# Tuning a nanobody against a bacterial MmcQ-like protein

The target is a bacterial MmcQ-like protein.

Target sequence: MNPNTTLHKYLINLPAALLDYPFGDDIHVYKVEGKVFAIYFEDAKSKRLNLKCDPVLAEQLRMVFSEVTPGYHMNKKHWNTVDLTGNLPQSEVFKQIDHSYALIVKKLPKAVKQRLRIQHEGLAWLS

Starting nanobody, numbered sequentially rather than by an antibody scheme: QVQLVETGGGLVQPGGSLRLSCTASGFTVSEVFMNWVRQAPGKGLEWLSGISGESGGTYYADSVKGRFTISRDNAKNTLYLQMNSLQPDDTAVYFCAKTGYEIDDDRLKVSFDIWGQGTQVTVSS

Computed backbone of the complex, before any changes:
């Protein structure tokens, strides 16, 4: 990723977030405890972010925002693709990132969530 | 229909060169990670080289670094492999392949989801 410094910083500063590059610099995978909460794609004409989303909210976001579409190469019920080159406010992008991250952390085993809460004071708002 | 077709294989003497081509239909090579992979007689698959989507960043296995060059022509939707200083142990069927990925239980799984049928390269005196 040739990152927007603000976007990258937001993603990597989520508690216990790690960045992975499974095939080159075009695809940036953000994980917590080995599970994916964001995938960033960039080419010459687009910047896109795949995010997990509650199915009801995912349909609502797609109806409200033209920048939000069914997840590319993802379960389309639970994942959206967000076009970052459109007019979607940064605050809305961050809300959708928070939602994705929270969904992933909620699914982690109880012992893992407890360990993360001890290590990261802010994580309790995500459970 | 999604398809990859390799051409340009053949018989070449040691030290020689070949250029392989791989033409894609049904998708755009500059939007995905594309690869060259080979299979020598009696051996498993060996990844050789890859080129990232729009950025065009290139990657090579140590076994071919400095001898092979991956490139593409986006107008022709075609991937290339320039192979120089070929040796007998480069004899193989050469495939182009598209990287695909999927999420399973929120974990990323990466694989080659579209393959060409391959082109034979034989390096022999």
């Amino acid at each position: 990723m040739n990152p927007n410094t603000t976007l990258h910083k937001y993603l990597i500063n989520l508690p216990a977030a790690l960045l992975d590059y499974p095939f080159g610099d075009d695809i940036h995978v953000y994980k917590v405890e080995g599970k994916v909460f964001a995938i960033y794609f960039e080419d010459a004409k687009s910047k896109r972010l795949n995010l997990k989303c509650d199915p009801v909210l995912a349909e609502q976001l797609r109806m409200v925002f033209s920048e939000v579409t069914p997840g590319y190469h993802m379960n389309k019920k639970h994942w959206n693709t967000v076009d970052l080159t459109g007019n979607l406010p940064q605050s809305e992008v961050f809300k959708q990132i928070d939602h994705s991250y929270a969904l992933i952390v909620k699914k982690l085993p109880k012992a893992v969530k407890q360990r993360l809460r001890i290590q990261h004071e802010g994580l309790a708002w995500l459970s | 229909q999604v398809q990859l077709v390799e051409t340009g294989g053949g018989l070449v003497q040691p030290g020689g060169s070949l250029r392989l081509s791989c033409t894609a239909s049904g998708f755009t090579v500059s939007e995905v990670f594309m690869n060259w992979v080979r299979q020598a007689p009696g051996k498993g698959l060996e990844w050789l080289s890859g080129i990232s989507g729009e950025s065009g960043g290139t990657y090579y296995a140590d076994s071919v670094k400095g001898r092979f060059t991956i490139s593409r022509d986006n107008a022709k939707n075609t991937l290339y492999l320039q192979m120089n200083s070929l040796q007998p142990d480069d004899t193989a069927v050469y495939f182009c392949a598209k990287t695909g990925y999927e999420i399973d239980d929120d974990r990323l799984k990466v694989s080659f989801d579209i393959w060409g049928q391959g082109t034979q390269v034989t390096v022999s005196s």

Every structure and binding change described here is a computational prediction, not an experimental observation.

## The target's lysines and acidic loops

Step 1. Binder Y101 rests on target I27, while binder R107 hydrogen-bonds to the target's G34 backbone and lies against the like-charged K35. In what direction, if any, would Y101->A with R107->W move binding?

Result: Predicted binding stays about level, and the start remains the running best. A101 touches target F23, and W107 lies on G34 and K35. Relief of charge repulsion may offset the lost contacts.

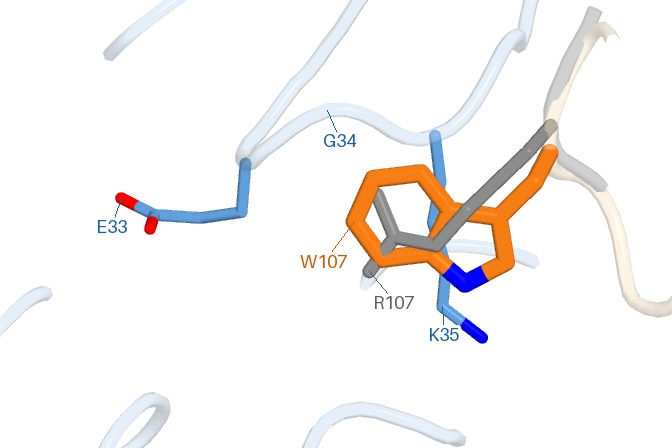
R107->W beside target G34 and K35, with the old side chain gray, the new one orange and target residues blue. Only one of the repeated predictions is pictured each time, with dashes for its possible hydrogen bonds; the description keeps to bonds found in a majority of the models.

Step 2. Binder E54 touches target D43 and A44. Binder D106 forms a salt bridge with target K52, pairs backbones with V36, and touches K35 and I104. Would you regret ordering E54->L with D106->Q?

Result: Probably; predicted binding gets worse, and the pair is dropped. No reliable bound structure emerges, but neutral glutamine cannot make the salt bridge, a plausible cost.

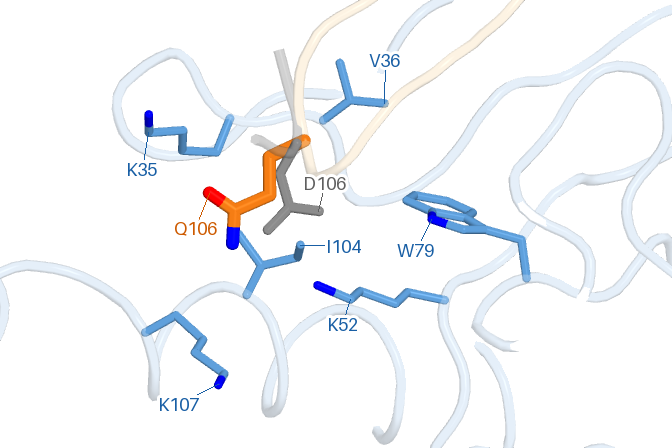
D106->Q among target K35, V36, K52 and K107.

Step 3. Binder S52 hydrogen-bonds to target D26, and binder T99 sits against target F23. What do S52->D and T99->Q do to binding?

Result: They impair modelled binding and are set aside. The binder's placement is uncertain, though aspartate could repel D26 and glutamine could crowd F23.

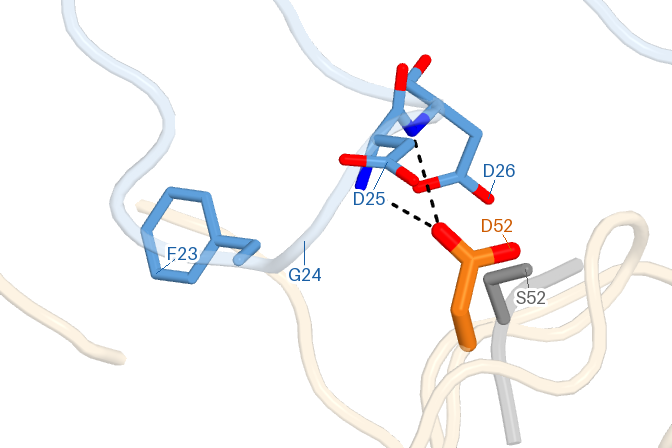
S52->D beside the target stretch from F23 to D26.

Step 4. Binder E102 has no lasting target contact, whereas binder D106 bridges to target K52. Which way, if any, would E102->Q with D106->I move binding?

Result: Sharply downward in the prediction, so neither is kept. There is no dependable structure to inspect, but branched, nonpolar isoleucine seems a poor partner for lysines.

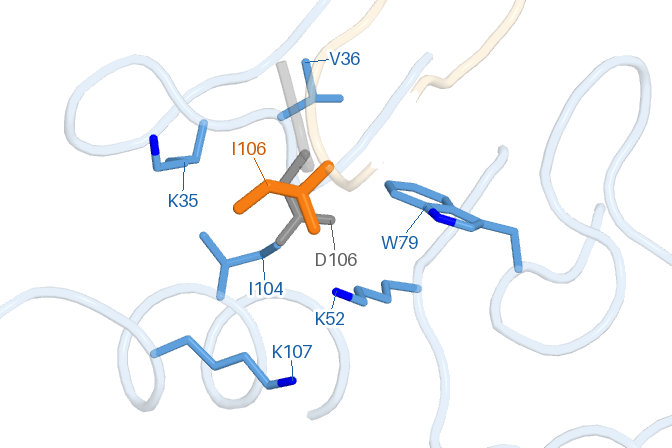
D106->I with target K35, V36, K52 and I104.

Step 5. Binder S52 contacts target D26, while binder F112 makes no consistent contact with the target. Is S52->I with F112->E an order you would regret?

Result: Probably; computed binding weakens, and the start stays the running best. The geometry is unresolved. Isoleucine lacks serine's hydrogen-bonding hydroxyl, and a charge at 112 might disturb the binder's own CDR3 loop.

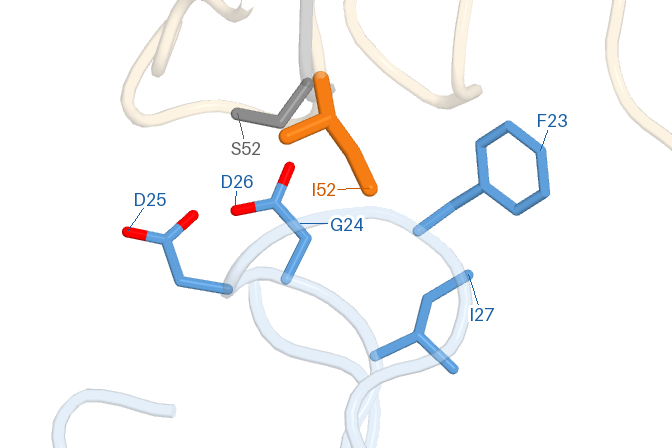
S52->I, overlaid on the earlier design's pose, near target F23 through I27.

## Around target F23 and K35

Step 6. Binder F33 leans on target F23, and binder R107 contacts target G34 and K35. How do F33->R and R107->G affect binding?

Result: They impair predicted binding and are discarded. No trustworthy complex is modelled. Losing an aromatic partner for F23 may hurt, as may glycine's extra flexibility.

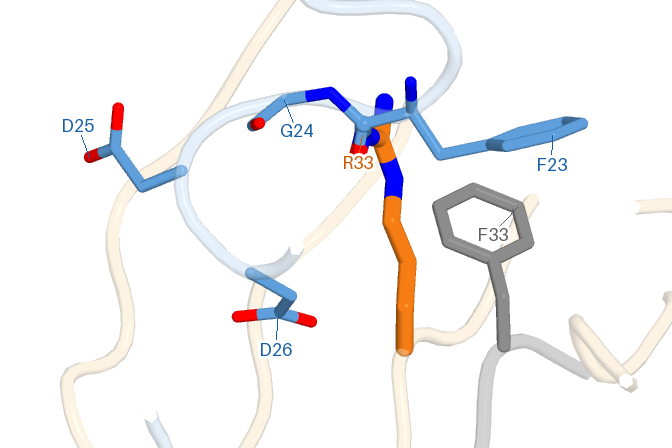
F33->R near target F23, G24 and D26.

Step 7. Binder T99 touches the ring of target F23. In what direction, if any, would T99->S alone move binding?

Result: Upward, the model predicts, and this variant becomes the running best. S99 still touches F23, so the contacts do not explain the gain. Serine keeps the hydroxyl and sheds a methyl group, perhaps easing a tight fit.

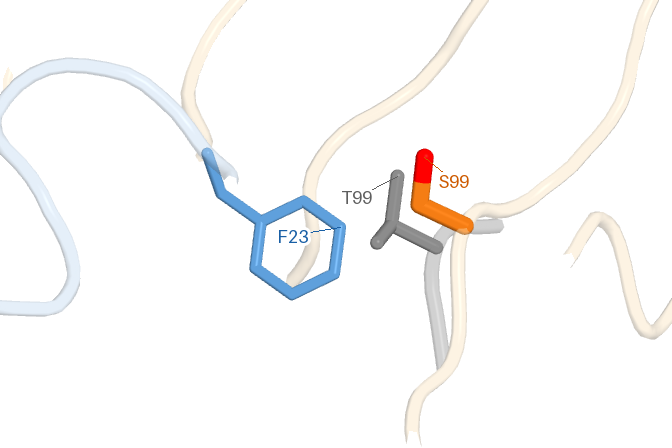
T99->S beside target F23.

Step 8. In the running best, binder F33 meets target F23, and binder D106 forms salt bridges with target K52 and K107. Would you regret ordering F33->L with D106->M?

Result: Very likely; predicted binding is far worse, and the pair is rejected. The binder cannot be placed with confidence. Both replacements are hydrophobic, but the missing ring, the missing charge or both may matter.

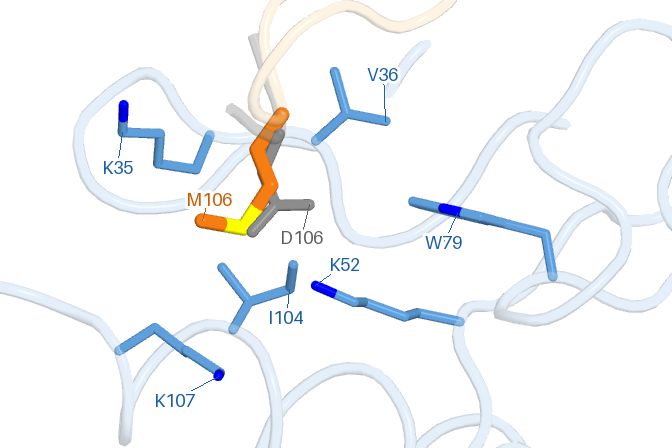
D106->M among target K35, K52, I104 and K107.

## CDR2 at target D26, CDR3 at target K35

Step 9. Binder S52 now only grazes target F23 and D26. Binder E54 touches target D43 and hydrogen-bonds to D26 through its own backbone. What do S52->R and E54->H do to binding?

Result: They greatly impair computed binding and are not kept. No convincing bound arrangement appears. Arginine might attract D26, yet may be too bulky for serine's place, and histidine's share cannot be separated.

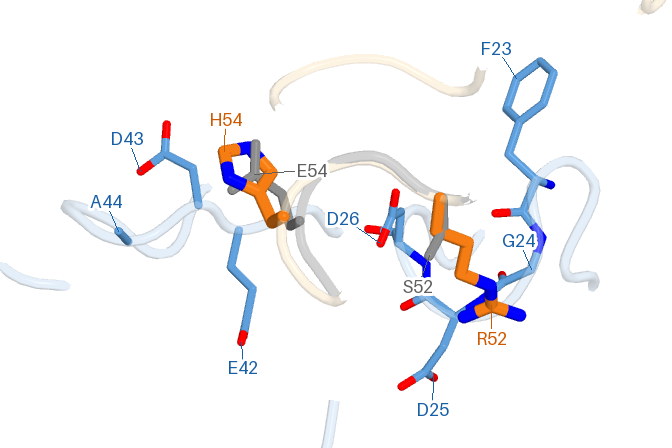
S52->R and E54->H, overlaid on the earlier design's pose, near target F23, D26 and D43.

Step 10. Binder S55 hydrogen-bonds to target D26 through both backbone and side chain, and binder S99 touches target F23. Which way, if any, would S55->K with S99->I shift binding?

Result: Downward in the model, so both serines stay. K55 touches target D25 and D26 and keeps the backbone bond, but the side-chain bond is gone. I99 still meets F23, while binder L108 trades target V29 for F23. The lost bond or added bulk at 99 could be responsible.

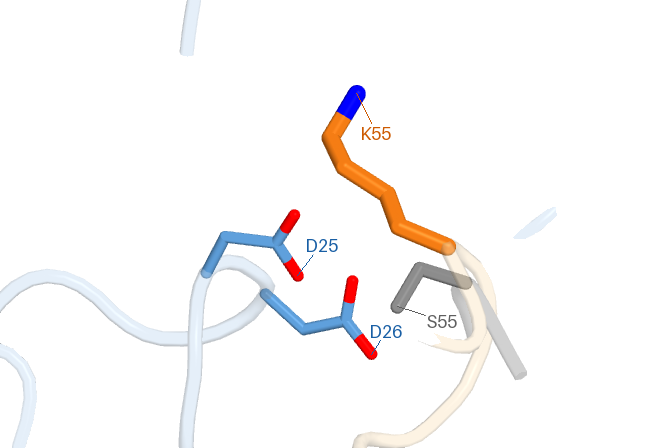
S55->K beside target D25 and D26.

Step 11. Binder E54 contacts target D26 and D43, while binder D105 holds target K35 by a salt bridge and a backbone hydrogen bond. Is E54->D with D105->G something you would regret ordering?

Result: Very likely; predicted binding falls steeply, and the running best stands. The bound structure is uncertain. Glycine removes a charge and may loosen CDR3, though shortening residue 54 could also contribute.

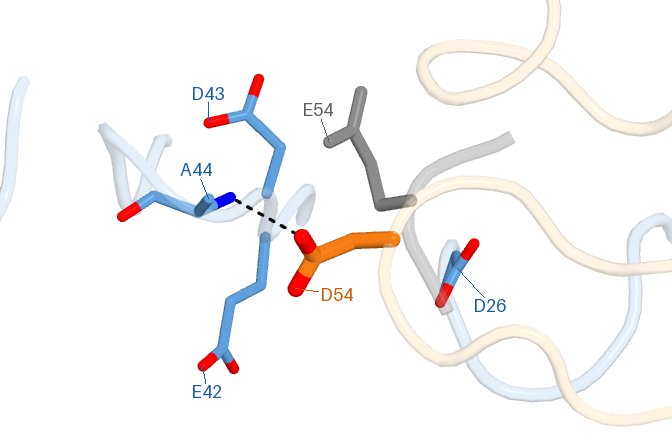
E54->D near target D26, D43 and A44.

Step 12. Binder G53 hydrogen-bonds through its backbone to target D26. What does G53->D alone do to binding?

Result: It impairs modelled binding and is dropped. D53 presses against D26, and repulsion between the two acids probably outweighs a new contact between binder Y101 and target F41.

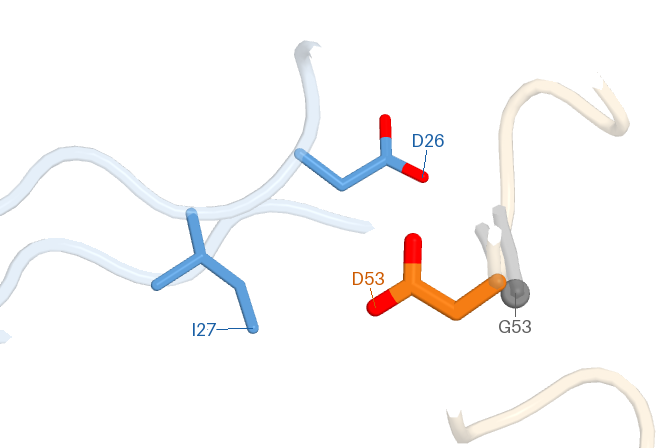
G53->D beside target D26 and I27.

Step 13. Binder D105 pairs with target K35, and binder D106 with target K52 and K107. In what direction, if any, would D105->Y with D106->Y move binding?

Result: Far downward, by prediction, so both aspartates remain. The model finds no reliable placement. Two bulky, neutral rings presumably cannot replace the attraction to these lysines.

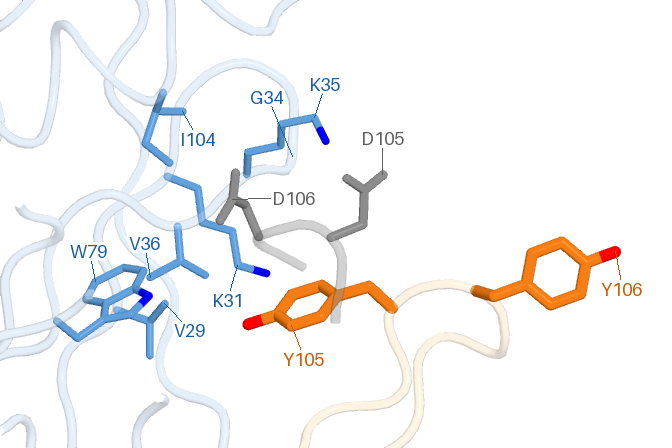
D105->Y and D106->Y, overlaid on the earlier design's pose, near target K35, V36 and I104.

## Target G24, D26 and the surface around I39

Step 14. Binder G53 bonds through its backbone to target D26, and binder Y101 now lies on target F23, I27 and I39. Would you regret ordering G53->K with Y101->W?

Result: No; predicted binding improves, and both mutations join the running best. K53 keeps the backbone bond and rests against D26. W101 keeps tyrosine's partners, adds target F41, H73 and M74, and bonds through its backbone to H73. Binder E54 exchanges its bond to target D26 for one to the A44 backbone, and binder L108 leaves target V29. Complementary charge and a broader ring may both help, but neither is tested alone.

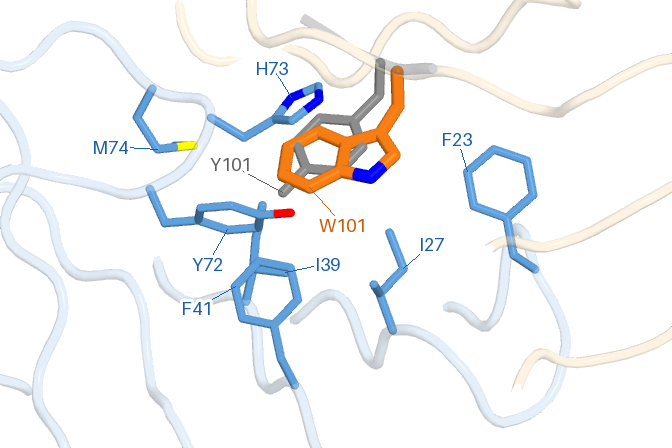
Y101->W among target F23, I27, I39, F41, H73 and M74.

Step 15. Binder Y59 touches target G24 and hydrogen-bonds to D25, while binder I103 contacts target V36, I39 and M74. How do Y59->F and I103->V affect binding?

Result: They enhance computed binding and are carried forward. F59 keeps G24 but loses the D25 bonds. V103 keeps V36 and M74, loses I39 and pairs backbones with target H73. Binder K53 gains a bond to the target's E42 backbone, binder E54 sheds its charge clash with target D43, and binder W101 loses target F41 and M74. Smaller side chains may let the loops settle into better hydrogen bonding, though the credit cannot be divided.

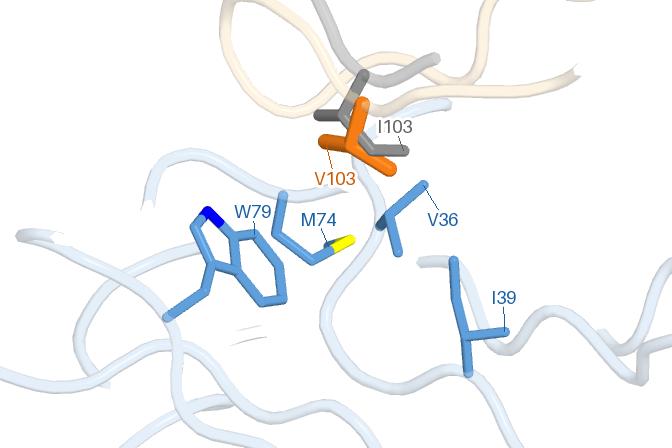
I103->V beside target V36, I39 and M74.

## The whole interface

The overall best design comes from step 15 and carries G53->K, Y59->F, T99->S, Y101->W and I103->V. Its predicted binding is far better than the start's, with moderate confidence in the modelled interface.

Final sequence: QVQLVETGGGLVQPGGSLRLSCTASGFTVSEVFMNWVRQAPGKGLEWLSGISKESGGTFYADSVKGRFTISRDNAKNTLYLQMNSLQPDDTAVYFCAKSGWEVDDDRLKVSFDIWGQGTQVTVSS

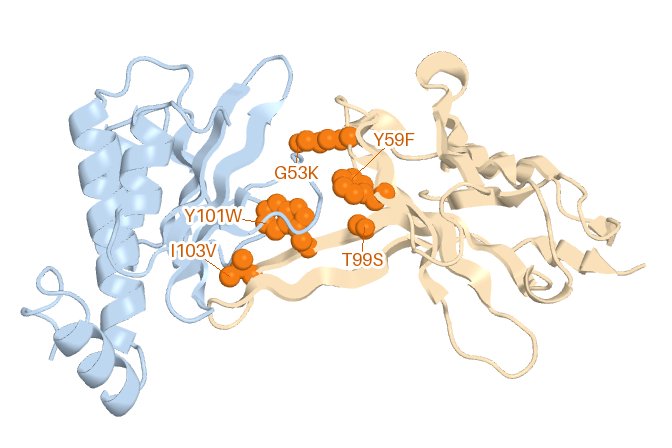
The final complex, with the target pale blue, the binder pale orange and side chains that differ from the start as orange spheres.

The predictions favor acidic CDR3 residues facing the target's lysines, especially binder D106 against target K52 and K107. Every variant replacing binder D105 or D106 fares worse, although each carries two mutations, and D105 is not among the final contacts.

Around target F23, they favor an aromatic at binder 33, a small serine at 99 and the nonpolar V110. Binder W101 and V103 cover the neighbouring hydrophobic surface and make backbone hydrogen bonds to target H73, though alanine at 101 is tolerated alongside R107->W. Binder F59 covers target G24 without needing a hydroxyl.

Near target D26, the favored combination is lysine at binder 53, serines at 52 and 55, and glutamate at 54. The clearest thing to avoid is an acid at 53. Paired mutations also argue against larger side chains at 52 or 99, losing the ring at 33, and removing the negative charge at 105 or 106.